# Substitutions in a minibinder against a winged helix-turn-helix regulator

The target was a winged helix-turn-helix transcriptional regulator from a Pseudomonas strain, or possibly one domain of that protein: MGLILRKNKIERPTNCPLTDVVDLLSKAWALAIIWNLSILPRRFGELRHDLPTISARVLSIRLHELEARGLVVRQPMQSPPPSSQYVLSALSQDFLPILNDLTKIGHRLTNMTPEYNEFS

The starting binder had 93 residues: MAERLSRRERRQQRKLKRIARLMARFIRLGRLQNPKAVAESFGNIAEYAGSYGPRQLRRQMRAAGNTLRMLRQAFSRRQYRRLRREFDRILRE

This is the structural model for those sequences.
Amino acid sequence: MGLILRKNKIERPTNCPLTDVVDLLSKAWALAIIWNLSILPRRFGELRHDLPTISARVLSIRLHELEARGLVVRQPMQSPPPSSQYVLSALSQDFLPILNDLTKIGHRLTNMTPEYNEFS
Amino acid sequence: MAERLSRRERRQQRKLKRIARLMARFIRLGRLQNPKAVAESFGNIAEYAGSYGPRQLRRQMRAAGNTLRMLRQAFSRRQYRRLRREFDRILRE
Repeated sequence: MGLILRKNKIERPTNCPLTDVVDLLSKAWALAIIWNLSILPRRFGELRHDLPTISARVLSIRLHELEARGLVVRQPMQSPPPSSQYVLSALSQDFLPILNDLTKIGHRLTNMTPEYNEFS
Repeated sequence: MAERLSRRERRQQRKLKRIARLMARFIRLGRLQNPKAVAESFGNIAEYAGSYGPRQLRRQMRAAGNTLRMLRQAFSRRQYRRLRREFDRILRE
């Protein structure tokens, strides 16, 4: 709980680290990409196969965003043809139990209300 | 409202529960990056599959099949064949 300050304008925290993480993970396909990378390292084409409705453009944008935020690491492959594979960072590995707990809460909320909402 | 699933859909729920338990058990045998967290995710699917609607059931069944294909790279040939046989047996019921 933060200190309540009375000012001429209401201030919102705009640089809250939690908000930044939630915003990134709420983008389409972000959690699905993290889930698939939690299993094994994957090349770009393999992720497209695993997520068959994602466009190449959206996958590229999401991977760049996840990489820029330190959640995904791109590794060059030595095997021909030259390519990269993506892996979860150590930070993302620490996230996975937290995401599992949030999923449990989401299911409990869905059970309290009959209408279903997607989390991904 | 949530109790209006067809007989076919309730059968798919039971299949998903069994598949998720199978996956959670086998994932711990493979060389995955984070087997504990992945197994826990499948445990959650098994626990909550009874509340899934038809769209969510299809999505989670597809995800389980995709994961099974990925596990070919993480298991020995013998372990993968065992997992695949059990997975396919559940689907055929």

At the starting site, binder helix 2 lay against target W35, S38 and I39 and the stretch from L96 to N111. The preceding binder loop reached target Q93, and binder helix 3 met target I39, L40, R42 and D50. None of these binders was made or assayed; all structures and binding effects were predicted.

## Step 1: E40D/N44G/R59K

In binder helix 2, E40 rested against target N100 and formed a salt bridge with K104, close to the like-charged D101. Binder N44 hydrogen-bonded to the target N100 backbone and touched K104, while binder R59 in helix 3 had no stable contact. Incorporating E40D/N44G/R59K was predicted to reduce affinity, and the starting design remained the baseline.

D40 only grazed target N100, G44 lost contact, and K59 brushed target P114. The shorter side chains probably loosened helix 2, although the substitutions were not separated here.

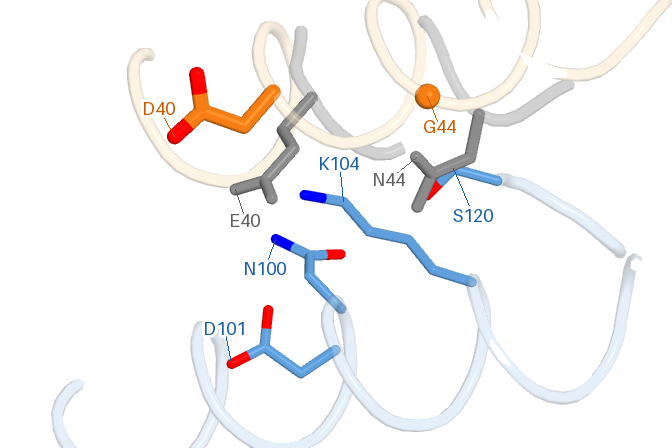
E40D and N44G with target N100, D101 and K104, showing old side chains in gray, new ones in orange and target residues in blue. Here and below, any dashes link polar atoms that lie close in one sampled model; the text counts only contacts that most of the models share.

## Step 2: E40D

Binder E40, the partner of target N100 and K104, was changed alone. In the prediction, E40D seemed to leave affinity far lower, and it was dropped.

The variant could not be placed reliably on the target. Aspartate keeps the charge but is one methylene shorter, suggesting that reach mattered. The contacts did not explain why it fared worse alone than in step 1.

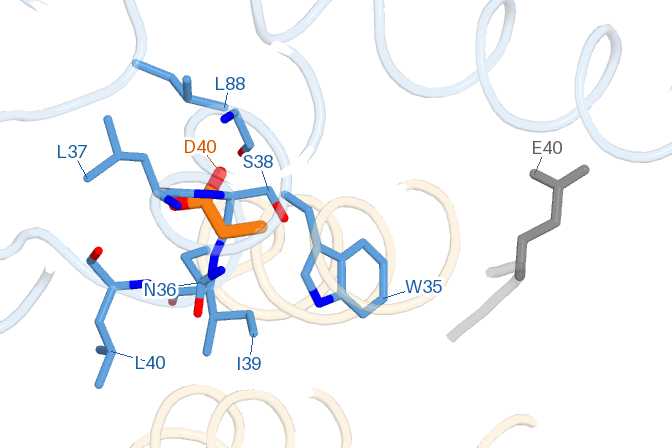
E40D, overlaid on the baseline pose, with target I34 through L40 and L88.

## Step 3: R59I

R59, in binder helix 3, had no persistent contact with the target. Under R59I, the modelled interface became stronger, and the variant became the baseline.

I59 had no lasting contact either, but binder Q33 now lay against target S38 and I39 and formed a backbone-to-backbone hydrogen bond with I39. The benefit was presumably indirect, perhaps through a change in how the binder sat.

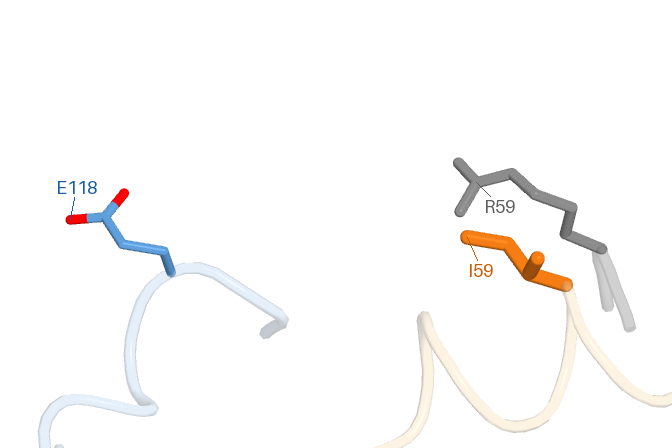
R59I with target E118.

## Step 4: S41N/R62Y/A74V

Binder S41, in helix 2, rested on target W35. In binder helix 3, R62 had no stable contact and A74 grazed target L40. Incorporating S41N/R62Y/A74V was predicted to boost affinity, and all three entered the baseline.

The pose shifted. N41 stayed on target W35 and gained a backbone hydrogen bond with N100. Y62 hydrogen-bonded to the target H49 backbone and lay against P52, while V74 packed against target L40. Binder Q33 left target S38 and I39 to bond with Q93, whose backbone also bonded to binder N34. An aromatic ring suits proline, and valine offers leucine more nonpolar surface than alanine does, but no single substitution could be credited.

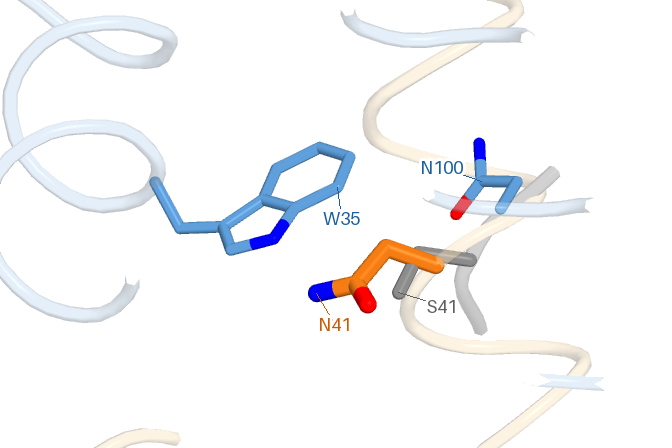
S41N with target W35 and N100.

## Step 5: M70A/Q73L

In binder helix 3, M70 nestled among target N36, I39, L40 and R42, and Q73 touched target L40. M70A/Q73L appeared to leave computed affinity much lower and was not kept.

L73 still met target L40, but A70 only skimmed target I39, L40 and R42, and binder V38 lost target I39. New hydrogen bonds from binder N44 and N66 did not compensate. Removing methionine's long nonpolar side chain was the likelier cause.

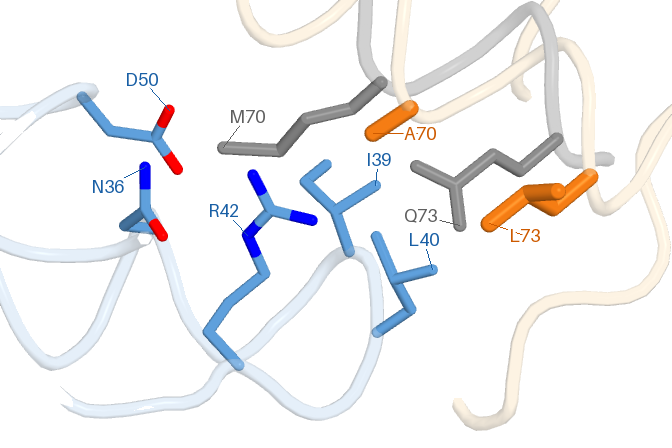
M70A and Q73L with target N36, I39, L40, R42 and D50.

## Step 6: N34I/V38Q/S51T

Binder loop residue N34 bonded to the target Q93 backbone and touched L96. In binder helix 2, V38 rested on target I39, and S51 grazed target H107 and N111. Under N34I/V38Q/S51T, the predicted interface became far weaker, and the baseline stood.

Binder I34 merely brushed target S38 and I39, and T51 remained peripheral. Q38 hydrogen-bonded to target S38 and the W35 backbone, packing against W35 and I39. Binder P35 and A37 gained packing, but Q33 lost target Q93 and E40 lost its packing against target N100. This rearrangement plausibly cost more than it supplied.

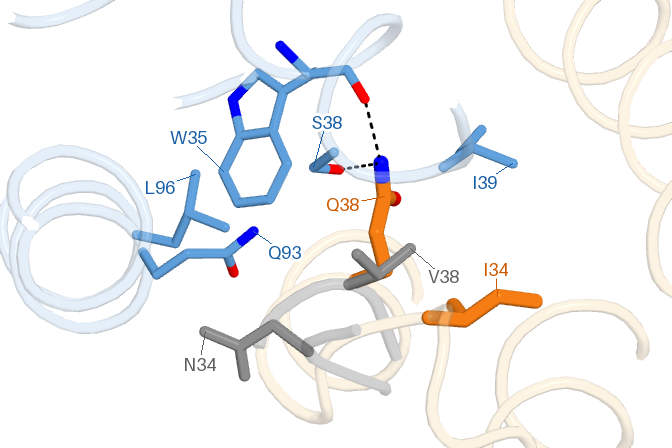
V38Q and N34I with target W35, S38, I39, Q93 and L96.

## Step 7: N66Q

N66, in binder helix 3, touched and hydrogen-bonded to target D50. Incorporating N66Q was predicted to reduce affinity sharply, so asparagine stayed.

Q66 still touched target D50 but bonded to H49 instead. The extra methylene probably carried the amide past its better partner.

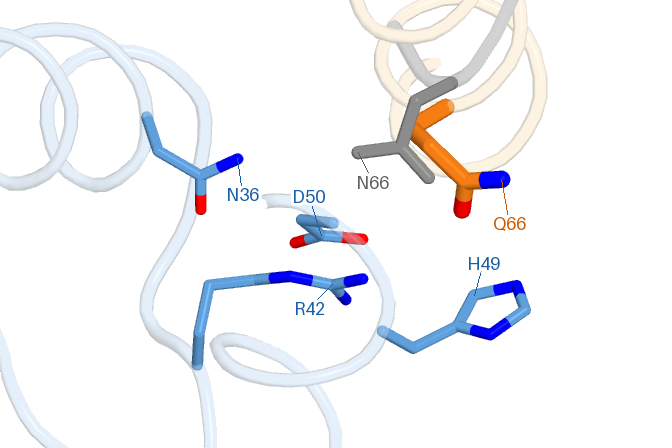
N66Q with target N36, R42, H49 and D50.

## Step 8: Y62I/N66W

Binder Y62 engaged target H49 and P52, and binder N66 held target D50. Y62I/N66W seemed to leave modelled affinity far lower and was discarded.

No dependable binding arrangement emerged. Isoleucine lacks tyrosine's hydroxyl, and tryptophan is much bulkier than asparagine, so either could have disrupted this polar patch.

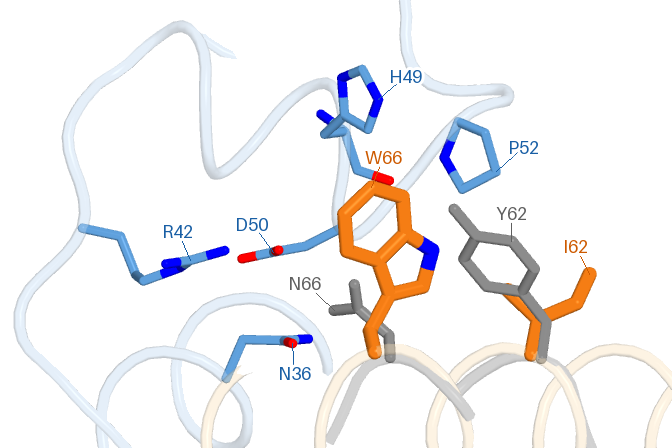
N66W and Y62I, overlaid on the baseline pose, with target N36, R42, H49, D50 and P52.

## Step 9: N44Q

N44, in binder helix 2, bonded to the target N100 backbone and leaned on K104. Under N44Q, the computed interface became neither clearly stronger nor weaker, and N44 was retained.

Q44 preserved the hydrogen bond and packed against target N100 and T103. That packing may have offset losses elsewhere: binder V38 left target I39, E40 lost its salt bridge with target K104, and N41 lost its bond with target N100.

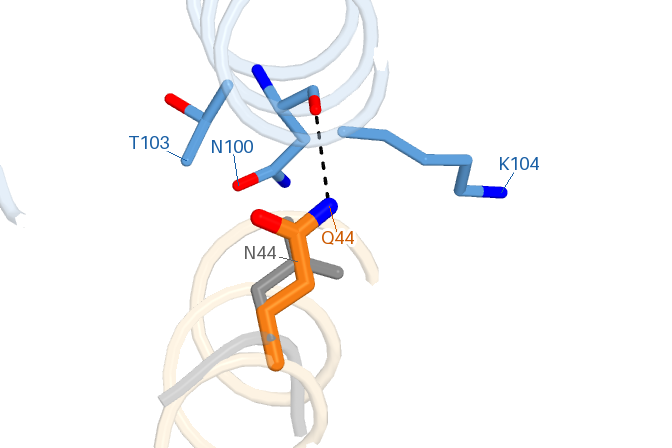
N44Q with target N100, T103 and K104.

## Step 10: Y52R

Y52, in the loop after binder helix 2, lay against target H107. Incorporating Y52R was predicted to reduce affinity greatly, and it was not adopted.

The variant's placement was uncertain. An aromatic ring may have suited the histidine, or supported the binder loop, better than a flexible cation.

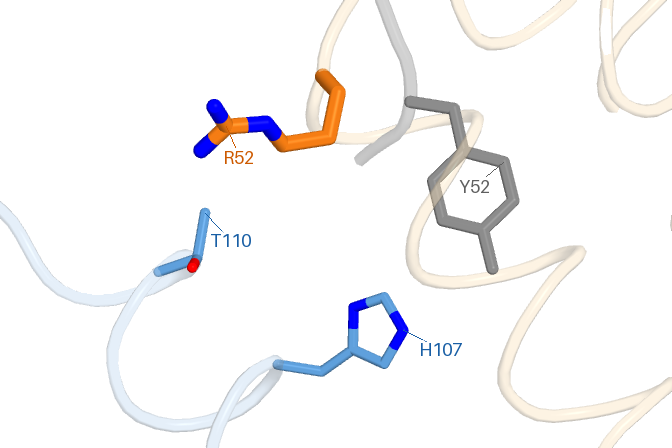
Y52R, overlaid on the baseline pose, with target H107 and T110.

## Step 11: E3R/Q33R

E3, near the binder's N terminus, had no stable contact, while loop residue Q33 touched and hydrogen-bonded to target Q93. E3R/Q33R appeared to leave predicted affinity higher, and both joined the baseline.

R3 made no lasting contact, and R33 rested against target Q93 without the hydrogen bond. These contacts did not explain the gain, and neither substitution was tried alone.

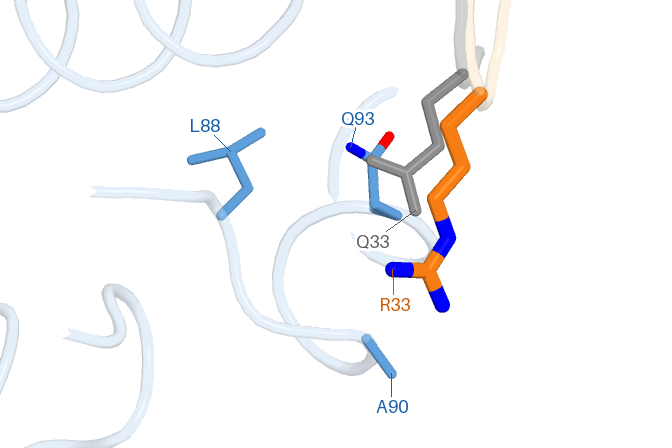
Q33R with target L88, A90 and Q93.

## Step 12: A37G

A37, in binder helix 2, sat against target L96 and P97 and made a backbone hydrogen bond with N100. Under A37G, the modelled interface became much weaker, so alanine stayed.

G37 kept only the hydrogen bond. Binder Y52 gained contact with target H107, but L32 lost target I39, and R33 and N34 lost target Q93. The methyl group probably filled a small nonpolar space, and glycine may also have destabilized the helix.

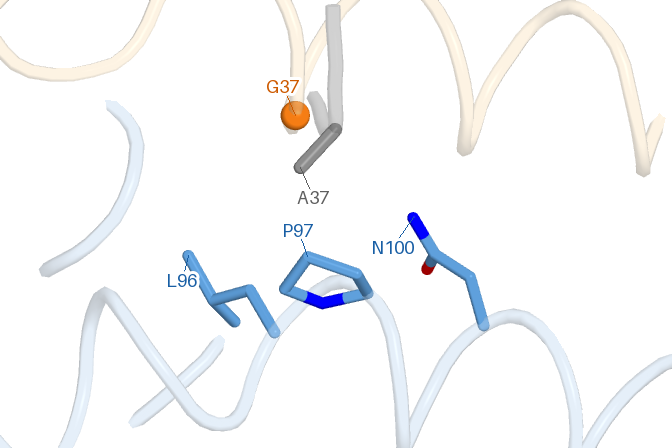
A37G with target L96, P97 and N100.

## Step 13: N34S/N41Y

Binder N34 bonded to the target Q93 backbone, and N41 spanned target W35 and N100. Incorporating N34S/N41Y was predicted to cut affinity severely, leaving the baseline unchanged.

No reliable complex was obtained. Serine may have been too short for the loop's hydrogen bond, or tyrosine too large beside target W35.

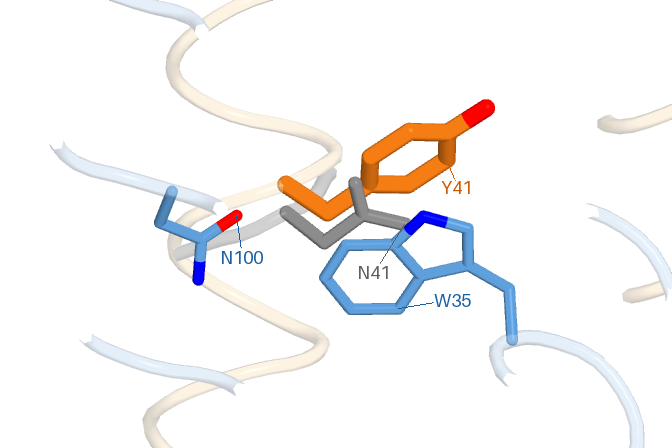
N41Y with target W35 and N100.

## Step 14: N44K

Binder N44 bonded to the target N100 backbone and touched T103 and K104. N44K seemed to leave computed affinity far lower and was set aside.

The binder had no well-defined placement. Because glutamine had been tolerated, the likely problems were loss of the amide and a positive charge beside target K104.

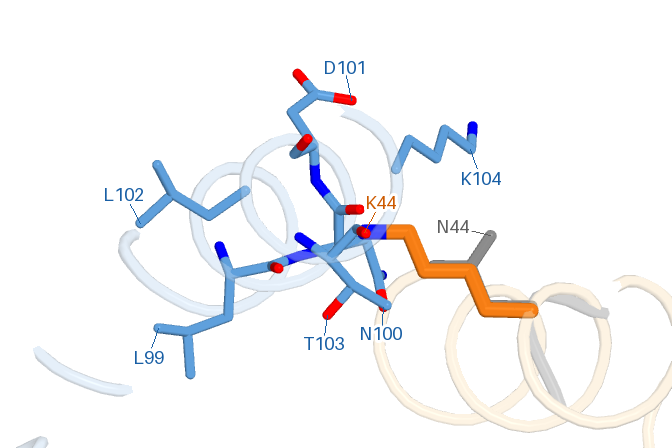
N44K, overlaid on the baseline pose, with target L99 through K104.

## Step 15: S51I

S51, at the end of binder helix 2, only brushed target H107. Under S51I, the predicted interface became far weaker, and serine was kept.

The variant could not be positioned with confidence, which so slight a contact did not explain. A branched side chain may fit this helix end poorly; threonine in step 6 had also accompanied a large loss.

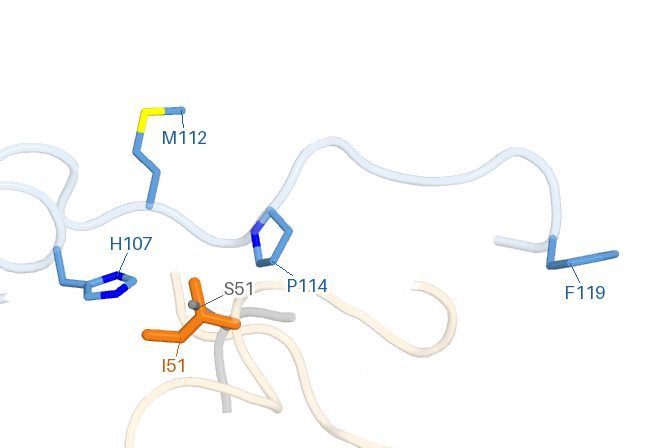
S51I with target H107, M112, P114 and F119.

## Step 16: N34S/N41T/R69H

Binder N34 held the target Q93 backbone, N41 met target W35 and N100, and R69 in helix 3 hydrogen-bonded to target H49. Incorporating N34S/N41T/R69H was predicted to reduce affinity greatly, and none was retained.

The binding geometry was unresolved. Each substitution shortened a hydrogen-bonding residue, so lost reach was plausible. N34S, shared with step 13, was never isolated.

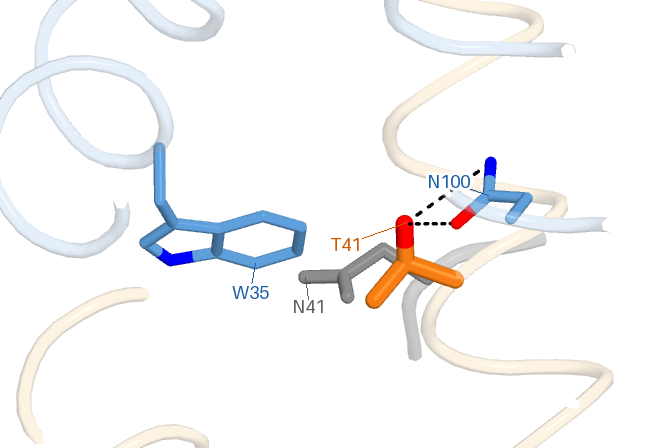
N41T with target W35 and N100.

## Step 17: A2I/L71Y

A2, at the binder's N-terminal end, had no stable contact, and L71 in helix 3 grazed target I39. A2I/L71Y appeared to leave modelled affinity much lower, and the baseline held.

I2 remained unengaged, and Y71 still only grazed target I39. Binder N34 gained target L96, while N44 lost target T103. These small changes did not account for the loss.

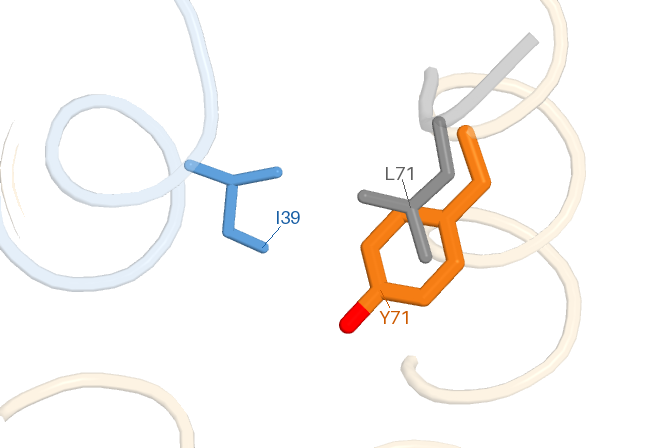
L71Y with target I39.

## Step 18: L32Y/R33N/Y62H

Binder loop residues L32 and R33 rested on target I39 and Q93, respectively, and Y62 engaged target H49 and P52. Under L32Y/R33N/Y62H, the computed interface became far weaker, and the variant was dropped.

N33 kept target Q93, but Y32 only skimmed target S38 and I39, and H62 had no lasting contact. Binder Y52 and M70 gained packing against target H107 and N36, respectively. The losses at binder positions 32 and 62 probably outweighed this.

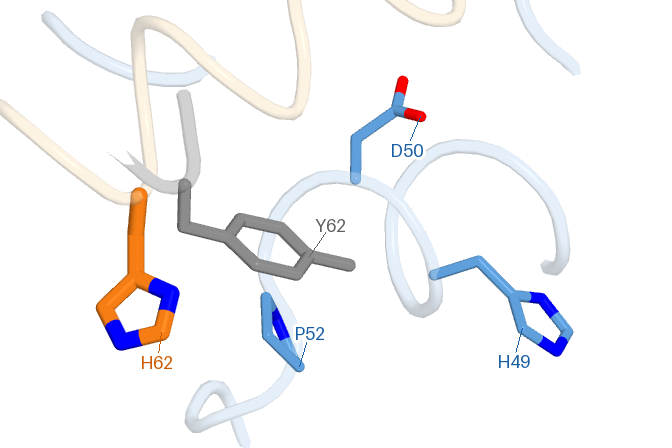
Y62H with target H49, D50 and P52.

## The resulting design

The best design was the baseline from step 11, carrying E3R/Q33R/S41N/R59I/R62Y/A74V. It had a confidently modelled interface and was predicted to bind far better than the starting design.

Final sequence: MARRLSRRERRQQRKLKRIARLMARFIRLGRLRNPKAVAENFGNIAEYAGSYGPRQLRIQMYAAGNTLRMLRQVFSRRQYRRLRREFDRILRE

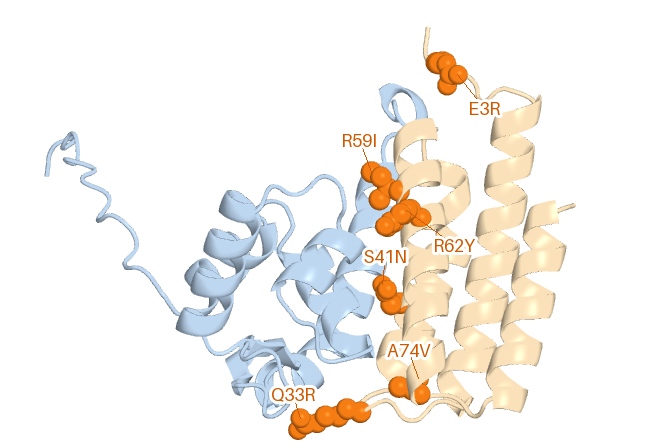
The final complex, with the target in pale blue, the binder in pale orange and side chains that differ from the start as orange spheres.

## What the predictions favored

Against the target helix spanning L96 to H107, the predictions favored closely sized side chains on binder helix 2: alanine at 37 against target L96 and P97, glutamate at 40 reaching target N100 and K104, and a neutral amide at 44 for the target N100 backbone. Binder N41 linked target W35 and N100, Y48 covered target K104 and H107, and R33 and N34 held target Q93.

Around target I39 and L40, the favored binder surface was largely nonpolar, built from L32, V38, M70 and V74. At target H49, D50 and P52, it offered hydrogen-bonding groups through Y62, N66 and R69. Within these two patches, only N66 was examined alone.

The predictions disfavored glycine at binder position 37, aspartate at 40, lysine at 44, isoleucine at 51, arginine at 52 and glutamine at 66. Combined substitutions also argued, less directly, against truncating binder M70 or replacing N34, N41 or Y62.